Designing a minibinder against ClpS

The target was the ATP-dependent Clp protease adapter protein ClpS, from unclassified Spirulinaceae.

Target sequence: MSTKVLDKPSVVEKTSTIRKPAPRYRVLLHNDDFNSMEYVVQTLMKTVAGLTQPQAVSIMMEAHNSGIALVITCALEHAEFYCETLCNHGLTSTIEPDE

Starting binder: SSEEEEEALEAEYEYLQETKRELEEMMRELEARPPSPENERFLRFVRKFYNEARERAEEVEEKIRRHRRRRRRRKKKKSQ

Backbone model:
């Protein structure tokens, strides 16, 4: 007689419906007293796909007013690319985990 | 096609109008703050982008009008 229920761990091992969010990172822009406002805005728009001109202007102003601004939150690989690209263009950018 | 071109121009026009609206809101927010030299610089900068978007929207609108006139001429010829 072998009809007993198999002893499965109570954990549903993420076999189907439980979705784990990918780790996310914040890309930050720091205040910049060396580059023109137009250059900063244009560089942000060129680097970050989908960033609109008003969004880029807002980010630039926030970095100036507060010392730091959030550019975008995304997966690590994209965050590293954005940060590196911004720095290669002479801007000051860092990333940090979105916890 | 001529219809696809007109639709693209209309989409660009809508995008520019949204851009203008967002920049106007930003100007309103800056104007509500206490006056300062930096606030005035930001306001001038935002106004420059607003004016550029406005001028481009006017150009796109004229292209749409021109495109619509061509379609009316073709339609008028067909009906004769």
């Amino acid at each position: 007689m072998s009809t007993k229920v198999l002893d499965k761990p109570s954990v549903v091992e993420k076999t189907s419906t439980i979705r784990k969010p990918a780790p996310r990172y914040r890309v930050l822009l720091h205040n910049d007293d060396f580059n023109s406002m137009e250059y900063v805005v244009q560089t942000l728009m060129k680097t970050v796909a989908g960033l609109t001109q008003p969004q880029a202007v807002s980010i630039m102003m926030e970095a100036h007013n507060s010392g730091i601004a959030l550019v975008i939150t995304c997966a690590l690989e994209h965050a590293e690319f954005y940060c590196e690209t911004l720095c290669n263009h002479g801007l000051t950018s860092t990333i940090e985990p979105d916890e | 096609s001529s219809e696809e071109e007109e639709e693209a121009l209309e989409a660009e026009y809508e995008y520019l109008q949204e851009t203008k609206r967002e920049l106007e809101e930003m100007m309103r927010e800056l104007e509500a703050r206490p006056p300062s030299p930096e606030n005035e610089r930001f306001l001038r900068f935002v106004r420059k982008f607003y004016n550029e978007a406005r001028e481009r929207a006017e150009e796109v609108e004229e292209k749409i009008r021109r495109h619509r006139r061509r379609r009316r001429r073709r339609k008028k010829k067909k009906s004769q």

Nothing here was measured in a lab: the structures were computed, and every effect was judged by how a prediction model scored the interface.

Design 1. The first mutation was F to Y at position 42, in the binder's second helix, where the phenylalanine lay against the target's M37, M60, M61 and H64. The modelled interaction got much weaker. The tyrosine reached target N65 with a hydrogen bond but lost M60, and binder L30 came away from M61. This methionine-rich patch probably accommodated a plain ring better than one carrying a polar hydroxyl.

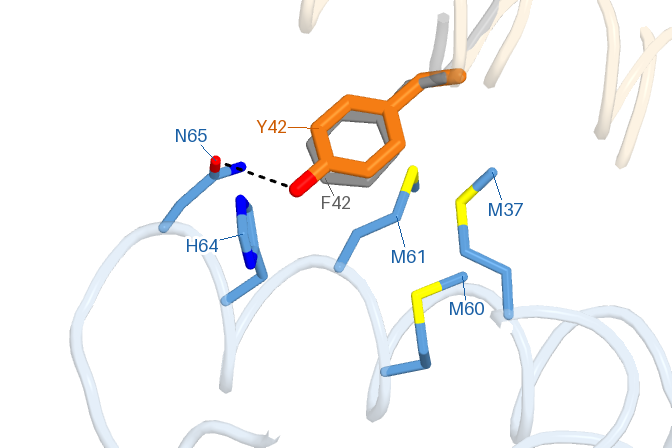
F to Y at position 42, with the old side chain in gray, the new one in orange, and target M37, M60, M61, H64 and N65 in blue. Each close-up shows one of several predicted models, with close polar atoms joined by dashes; the text goes by what most predictions agree on, which may be fewer bonds.

Design 2. In the first helix, binder M26 stretched across target P54, V57, S58 and M61. Changing M to K at position 26 was predicted to diminish binding. The lysine kept M61 and hydrogen-bonded to S58, but let go of P54 and V57. A polar bond was apparently poor compensation for the lost hydrophobic cover.

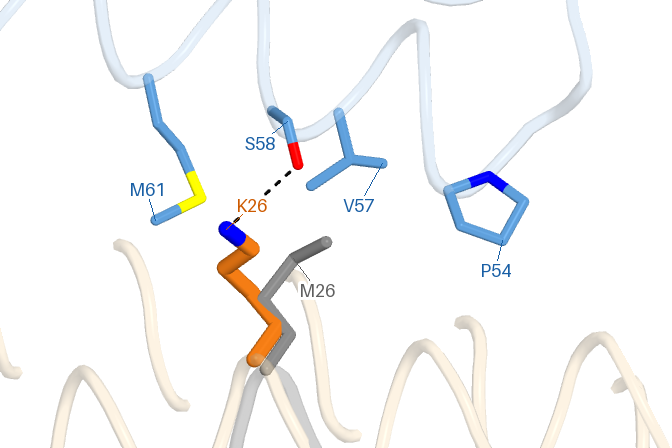
M to K at position 26, beside target P54, V57, S58 and M61.

Design 3. Two mutations came together in the second helix: E to R at position 38 and V to L at position 46. Binder E38 had rested on target H64 and hydrogen-bonded to it, while V46 only grazed V57 and M61. The pair was inferior by the score. R38 moved its contact and hydrogen bond to target N65, and L46 stayed marginal. Binder F42 also lost M60, and binder E52 ended up near the target's own E38, a like charge. Either shift could have hurt, and neither mutation could be blamed individually.

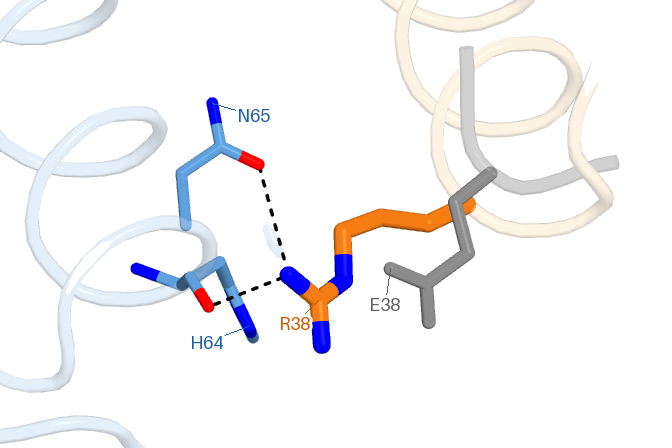
E to R at position 38, with target H64 and N65.

Design 4. Next came T to N at position 19, a first-helix site that touched target P54. The design ranked about level with the baseline, which stayed in place. Asparagine touched the same proline, suggesting that this contact did not depend on threonine's particular shape.

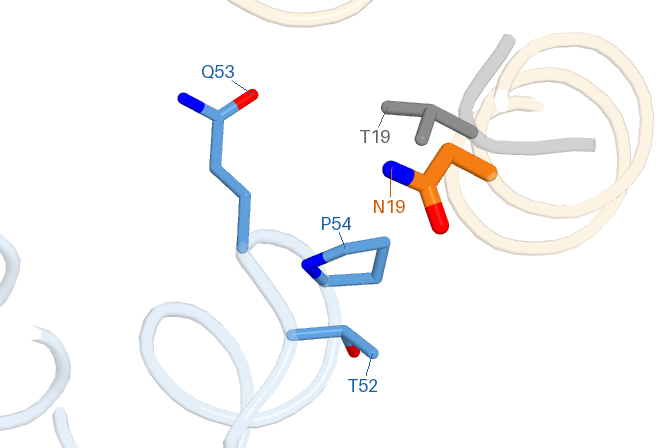
T to N at position 19, near target T52, Q53 and P54.

Design 5. Binder K48, in the second helix, formed a salt bridge with target E38. With K to A at position 48, the design ranked worse. Alanine, short and uncharged, made no lasting contact with the target, so the missing charge pair was the likely cause.

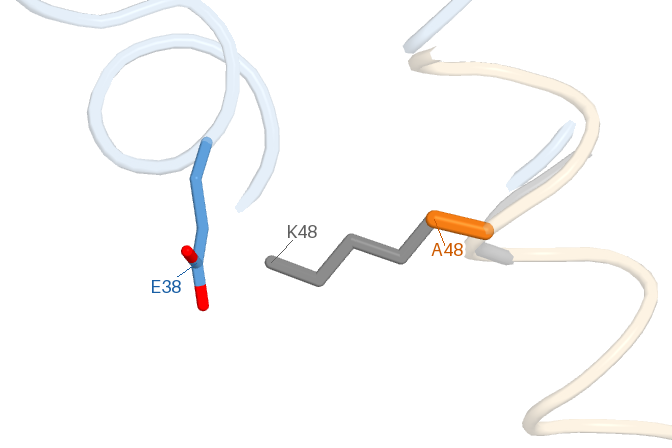
K to A at position 48, opposite target E38.

Design 6. The mutation was L to F at position 23, in the first helix, where leucine touched only target P54. The modelled interaction got stronger, and this design became the baseline. Phenylalanine kept P54 and also reached Q53 and V57. Its broad, flat ring probably covered a stretch of target helix that leucine had left exposed.

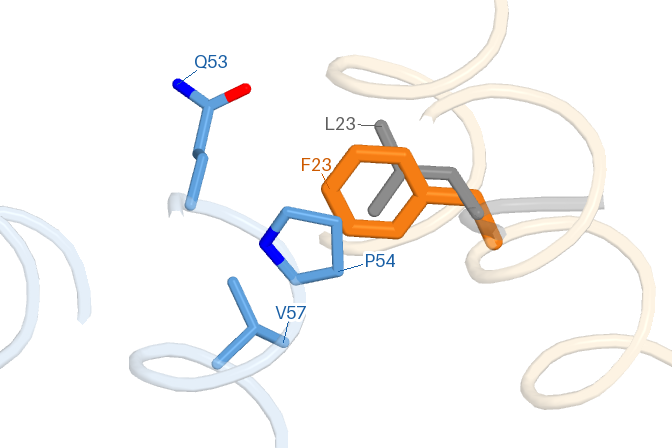
L to F at position 23, against target Q53, P54 and V57.

Design 7. This design combined F to D at position 45 with F to L at position 49, both in the second helix. F45 had contacted target M37, E38, V41, V57 and M60, and F49 had contacted Q53 and V57. Predicted binding fell sharply. Each new side chain touched only M37, which binder F42 no longer reached. Removing both rings and placing a negative charge near hydrophobic residues and target E38 plausibly unseated the helix, though the two effects could not be separated.

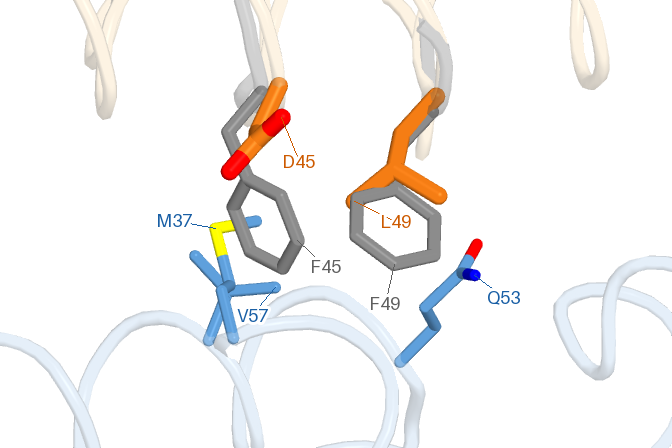
F to D at position 45 and F to L at position 49, with target M37, Q53 and V57 and the old binder overlaid on the new pose.

Design 8. Neighbors in the first helix changed together: E to R at position 22 and F to D at position 23. E22 had leaned on target P54, and F23 on Q53, P54 and V57. By the score, the result was far inferior. R22 still touched P54, whereas D23 replaced the ring's packing with a hydrogen bond to Q53. That made position 23 the likelier culprit, although the arginine may have contributed.

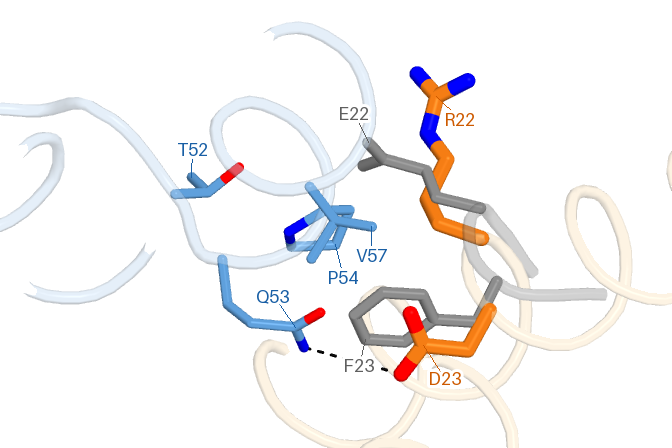
E to R at position 22 and F to D at position 23, near target T52, Q53, P54 and V57.

Design 9. The mutations were Q to M at position 17, which had no consistent target contact, and T to S at position 19, which touched target P54. Predicted binding was essentially unchanged, and neither was kept. M17 stayed out of the interface and S19 still met the proline. As in design 4, position 19 seemed content with another small polar residue.

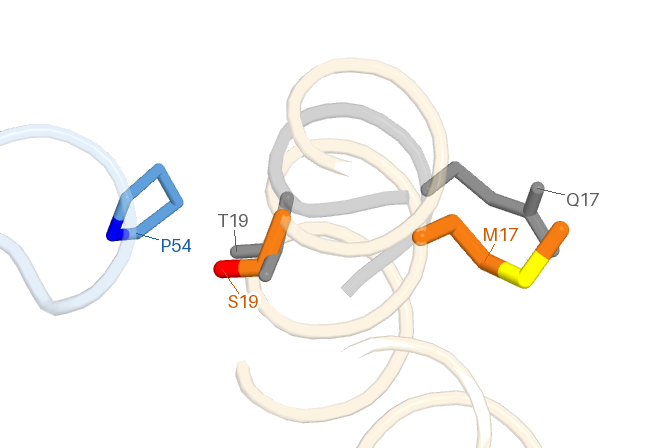
Q to M at position 17 and T to S at position 19, with target P54.

Design 10. Here the mutation was F to Y at position 45, whose ring sat among target M37, E38, V41, V57 and M60. It ranked worse than the baseline. Tyrosine held on to M37 alone. The hydroxyl probably made the side chain too long or too polar to settle into this largely hydrophobic site.

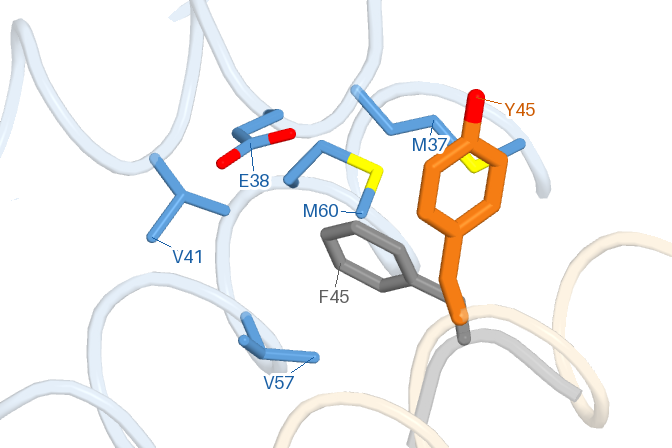
F to Y at position 45, with target M37, E38, V41, V57 and M60.

Design 11. Binder E38, which lay against target H64 and hydrogen-bonded to it, was the site of E to H at position 38. The modelled interaction held roughly steady, so the baseline stood. Histidine reproduced both contacts, suggesting that a negative charge was not needed there.

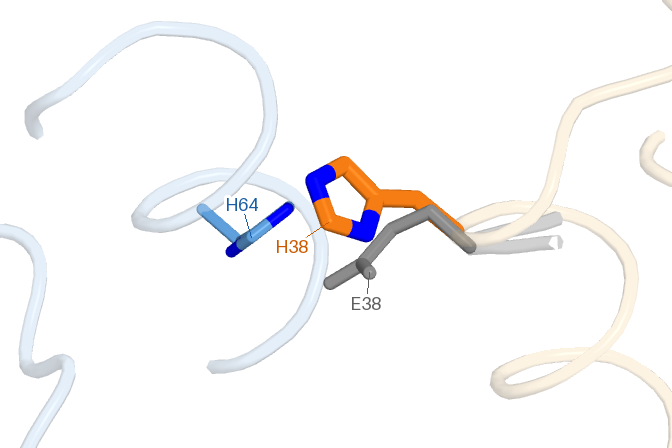
E to H at position 38, beside target H64.

Design 12. A single mutation, F to Q at position 23, replaced the ring that covered target Q53, P54 and V57. It was predicted to diminish binding greatly. Like the aspartate in design 8, glutamine offered just a hydrogen bond to Q53. Because it was neutral and introduced alone, the result pointed to lost hydrophobic packing as enough to explain a large drop.

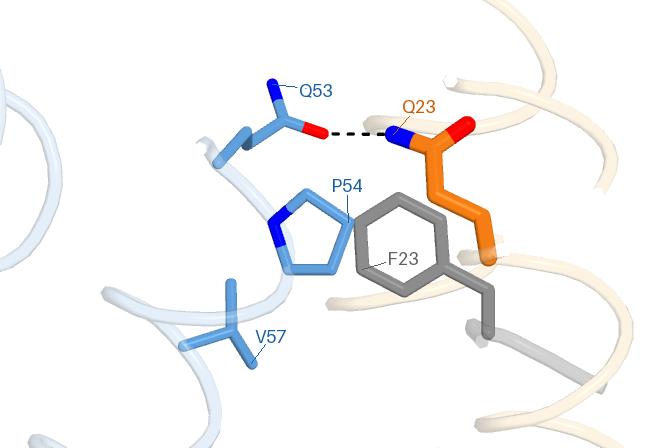
F to Q at position 23, facing target Q53, P54 and V57.

Design 13. This design paired E to P at position 22, next to target P54, with F to Y at position 42, which contacted M37, M60, M61 and H64. It ranked far worse. P22 still touched the target's proline, while Y42 again lost M60, this time without a bond to N65. Proline can disrupt a helix, but the tyrosine had been very costly on its own in design 1 and might have accounted for the whole decline.

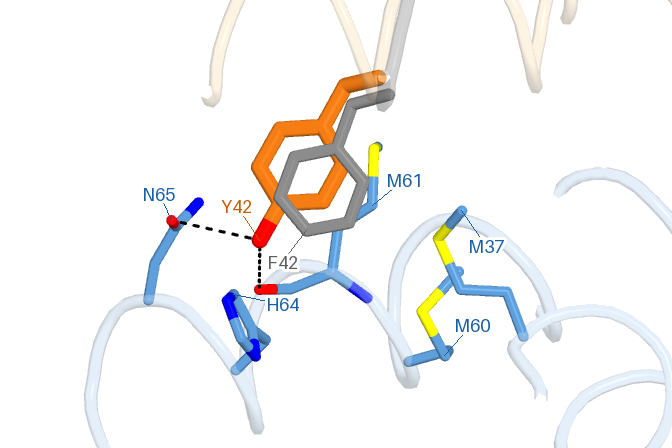
F to Y at position 42, among target M37, M60, M61, H64 and N65.

Design 14. The mutations were E to K at position 29, a first-helix site with no stable target contact, and F to L at position 45, which touched target M37, E38, V41, V57 and M60. Together they were superior by the score, and both entered the baseline. K29 made no regular contact either, and L45 touched only M37 and E38, so the contacts did not explain the gain. Leucine may have fitted more easily while staying nonpolar, unlike the aspartate and tyrosine tried there, or the charge reversal at position 29 may have helped indirectly. Neither mutation was tested alone.

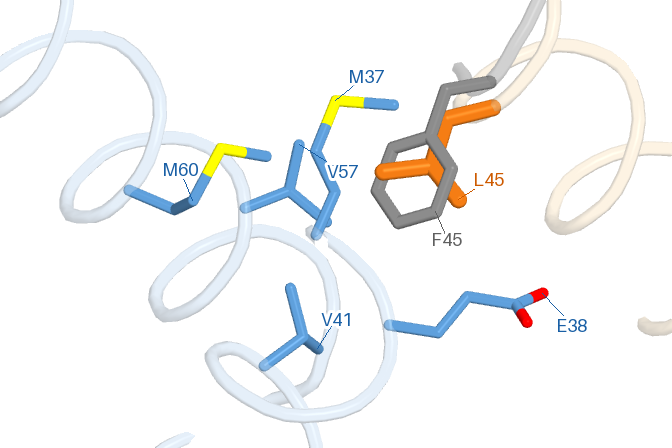
F to L at position 45, with target M37, E38, V41, V57 and M60.

Design 15. E to A at position 22 was combined with F to L at position 42. The glutamate had touched target P54, and the ring had touched M37, M60, M61 and H64. The modelled interaction got weaker. A22 kept P54 and L42 kept the methionines, but H64 was lost, as was binder L30's contact with M61. Leucine was probably too small to span the patch, though a cost from the alanine could not be excluded.

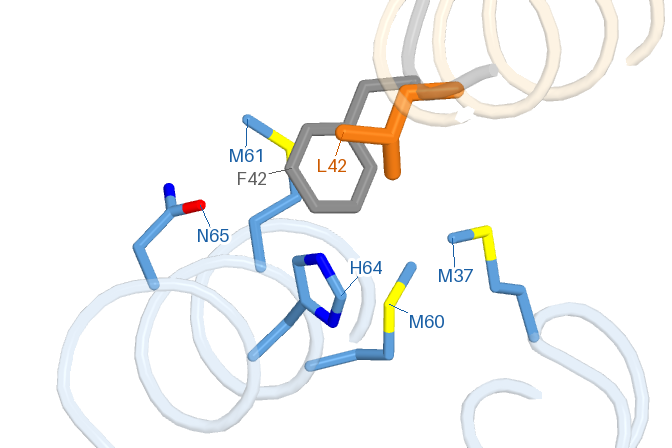
F to L at position 42, near target M37, M60, M61, H64 and N65.

Design 16. With F to I at position 23, a branched side chain took over from the ring on target Q53, P54 and V57. The design was inferior by the score. Isoleucine only brushed Q53 and P54. Elsewhere, binder M26 picked up target S58, and binder E52 came close to the like-charged target E38. Being hydrophobic was apparently not enough at position 23, where reach and shape also seemed to matter.

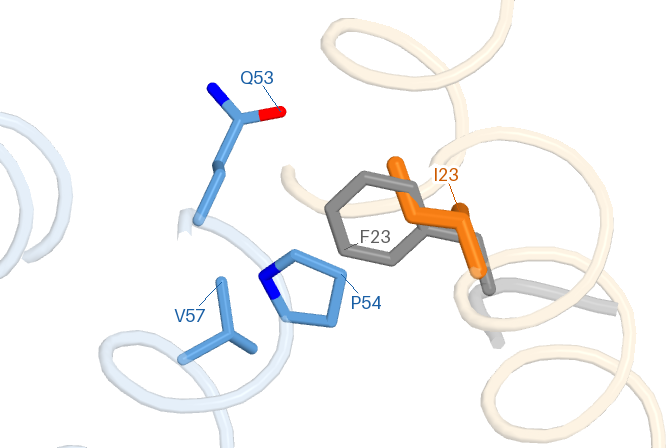
F to I at position 23, beside target Q53, P54 and V57.

The best overall was design 14, carrying L to F at position 23, E to K at position 29 and F to L at position 45. It ranked far better than the starting binder, and its interface was predicted with confidence.

Final binder: SSEEEEEALEAEYEYLQETKREFEEMMRKLEARPPSPENERFLRLVRKFYNEARERAEEVEEKIRRHRRRRRRRKKKKSQ

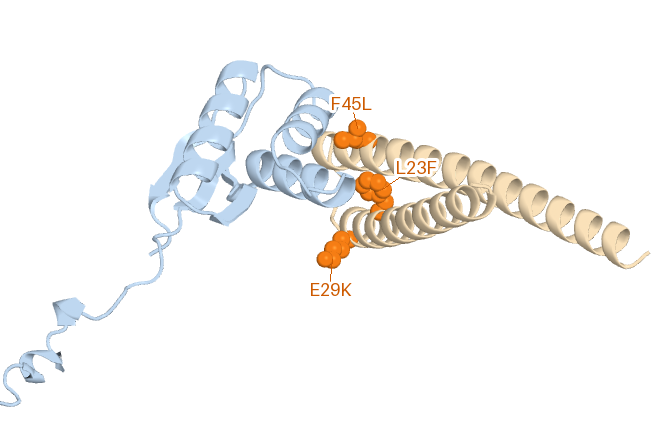
The final complex, with the target in pale blue, the binder in pale orange, and side chains that differ from the start as orange spheres.

For this target, the predictions favored hydrophobic packing from both binder helices. In the first, that meant phenylalanine at position 23 over target Q53, P54 and V57, and methionine at position 26 across P54, V57 and M61, with L30 also on M61. In the second, it meant phenylalanine at position 42 on target M37, M60, M61 and H64, and a nonpolar residue at position 45, where leucine did well in the company of K29. Binder F49 contacted target E38, Q53 and V57 in the final model, but was never changed alone. The predictions also favored a positive side chain at position 48 to pair with target E38, while binder positions 19 and 38 tolerated some polar alternatives.

The main thing to avoid, by these predictions, was trading hydrophobic cover for a hydrogen bond, which ranked worse at positions 23, 26 and 42. Tyrosine was a poor substitute for phenylalanine at both 42 and 45, and smaller hydrophobic residues fell short of the ring at 23 and probably at 42.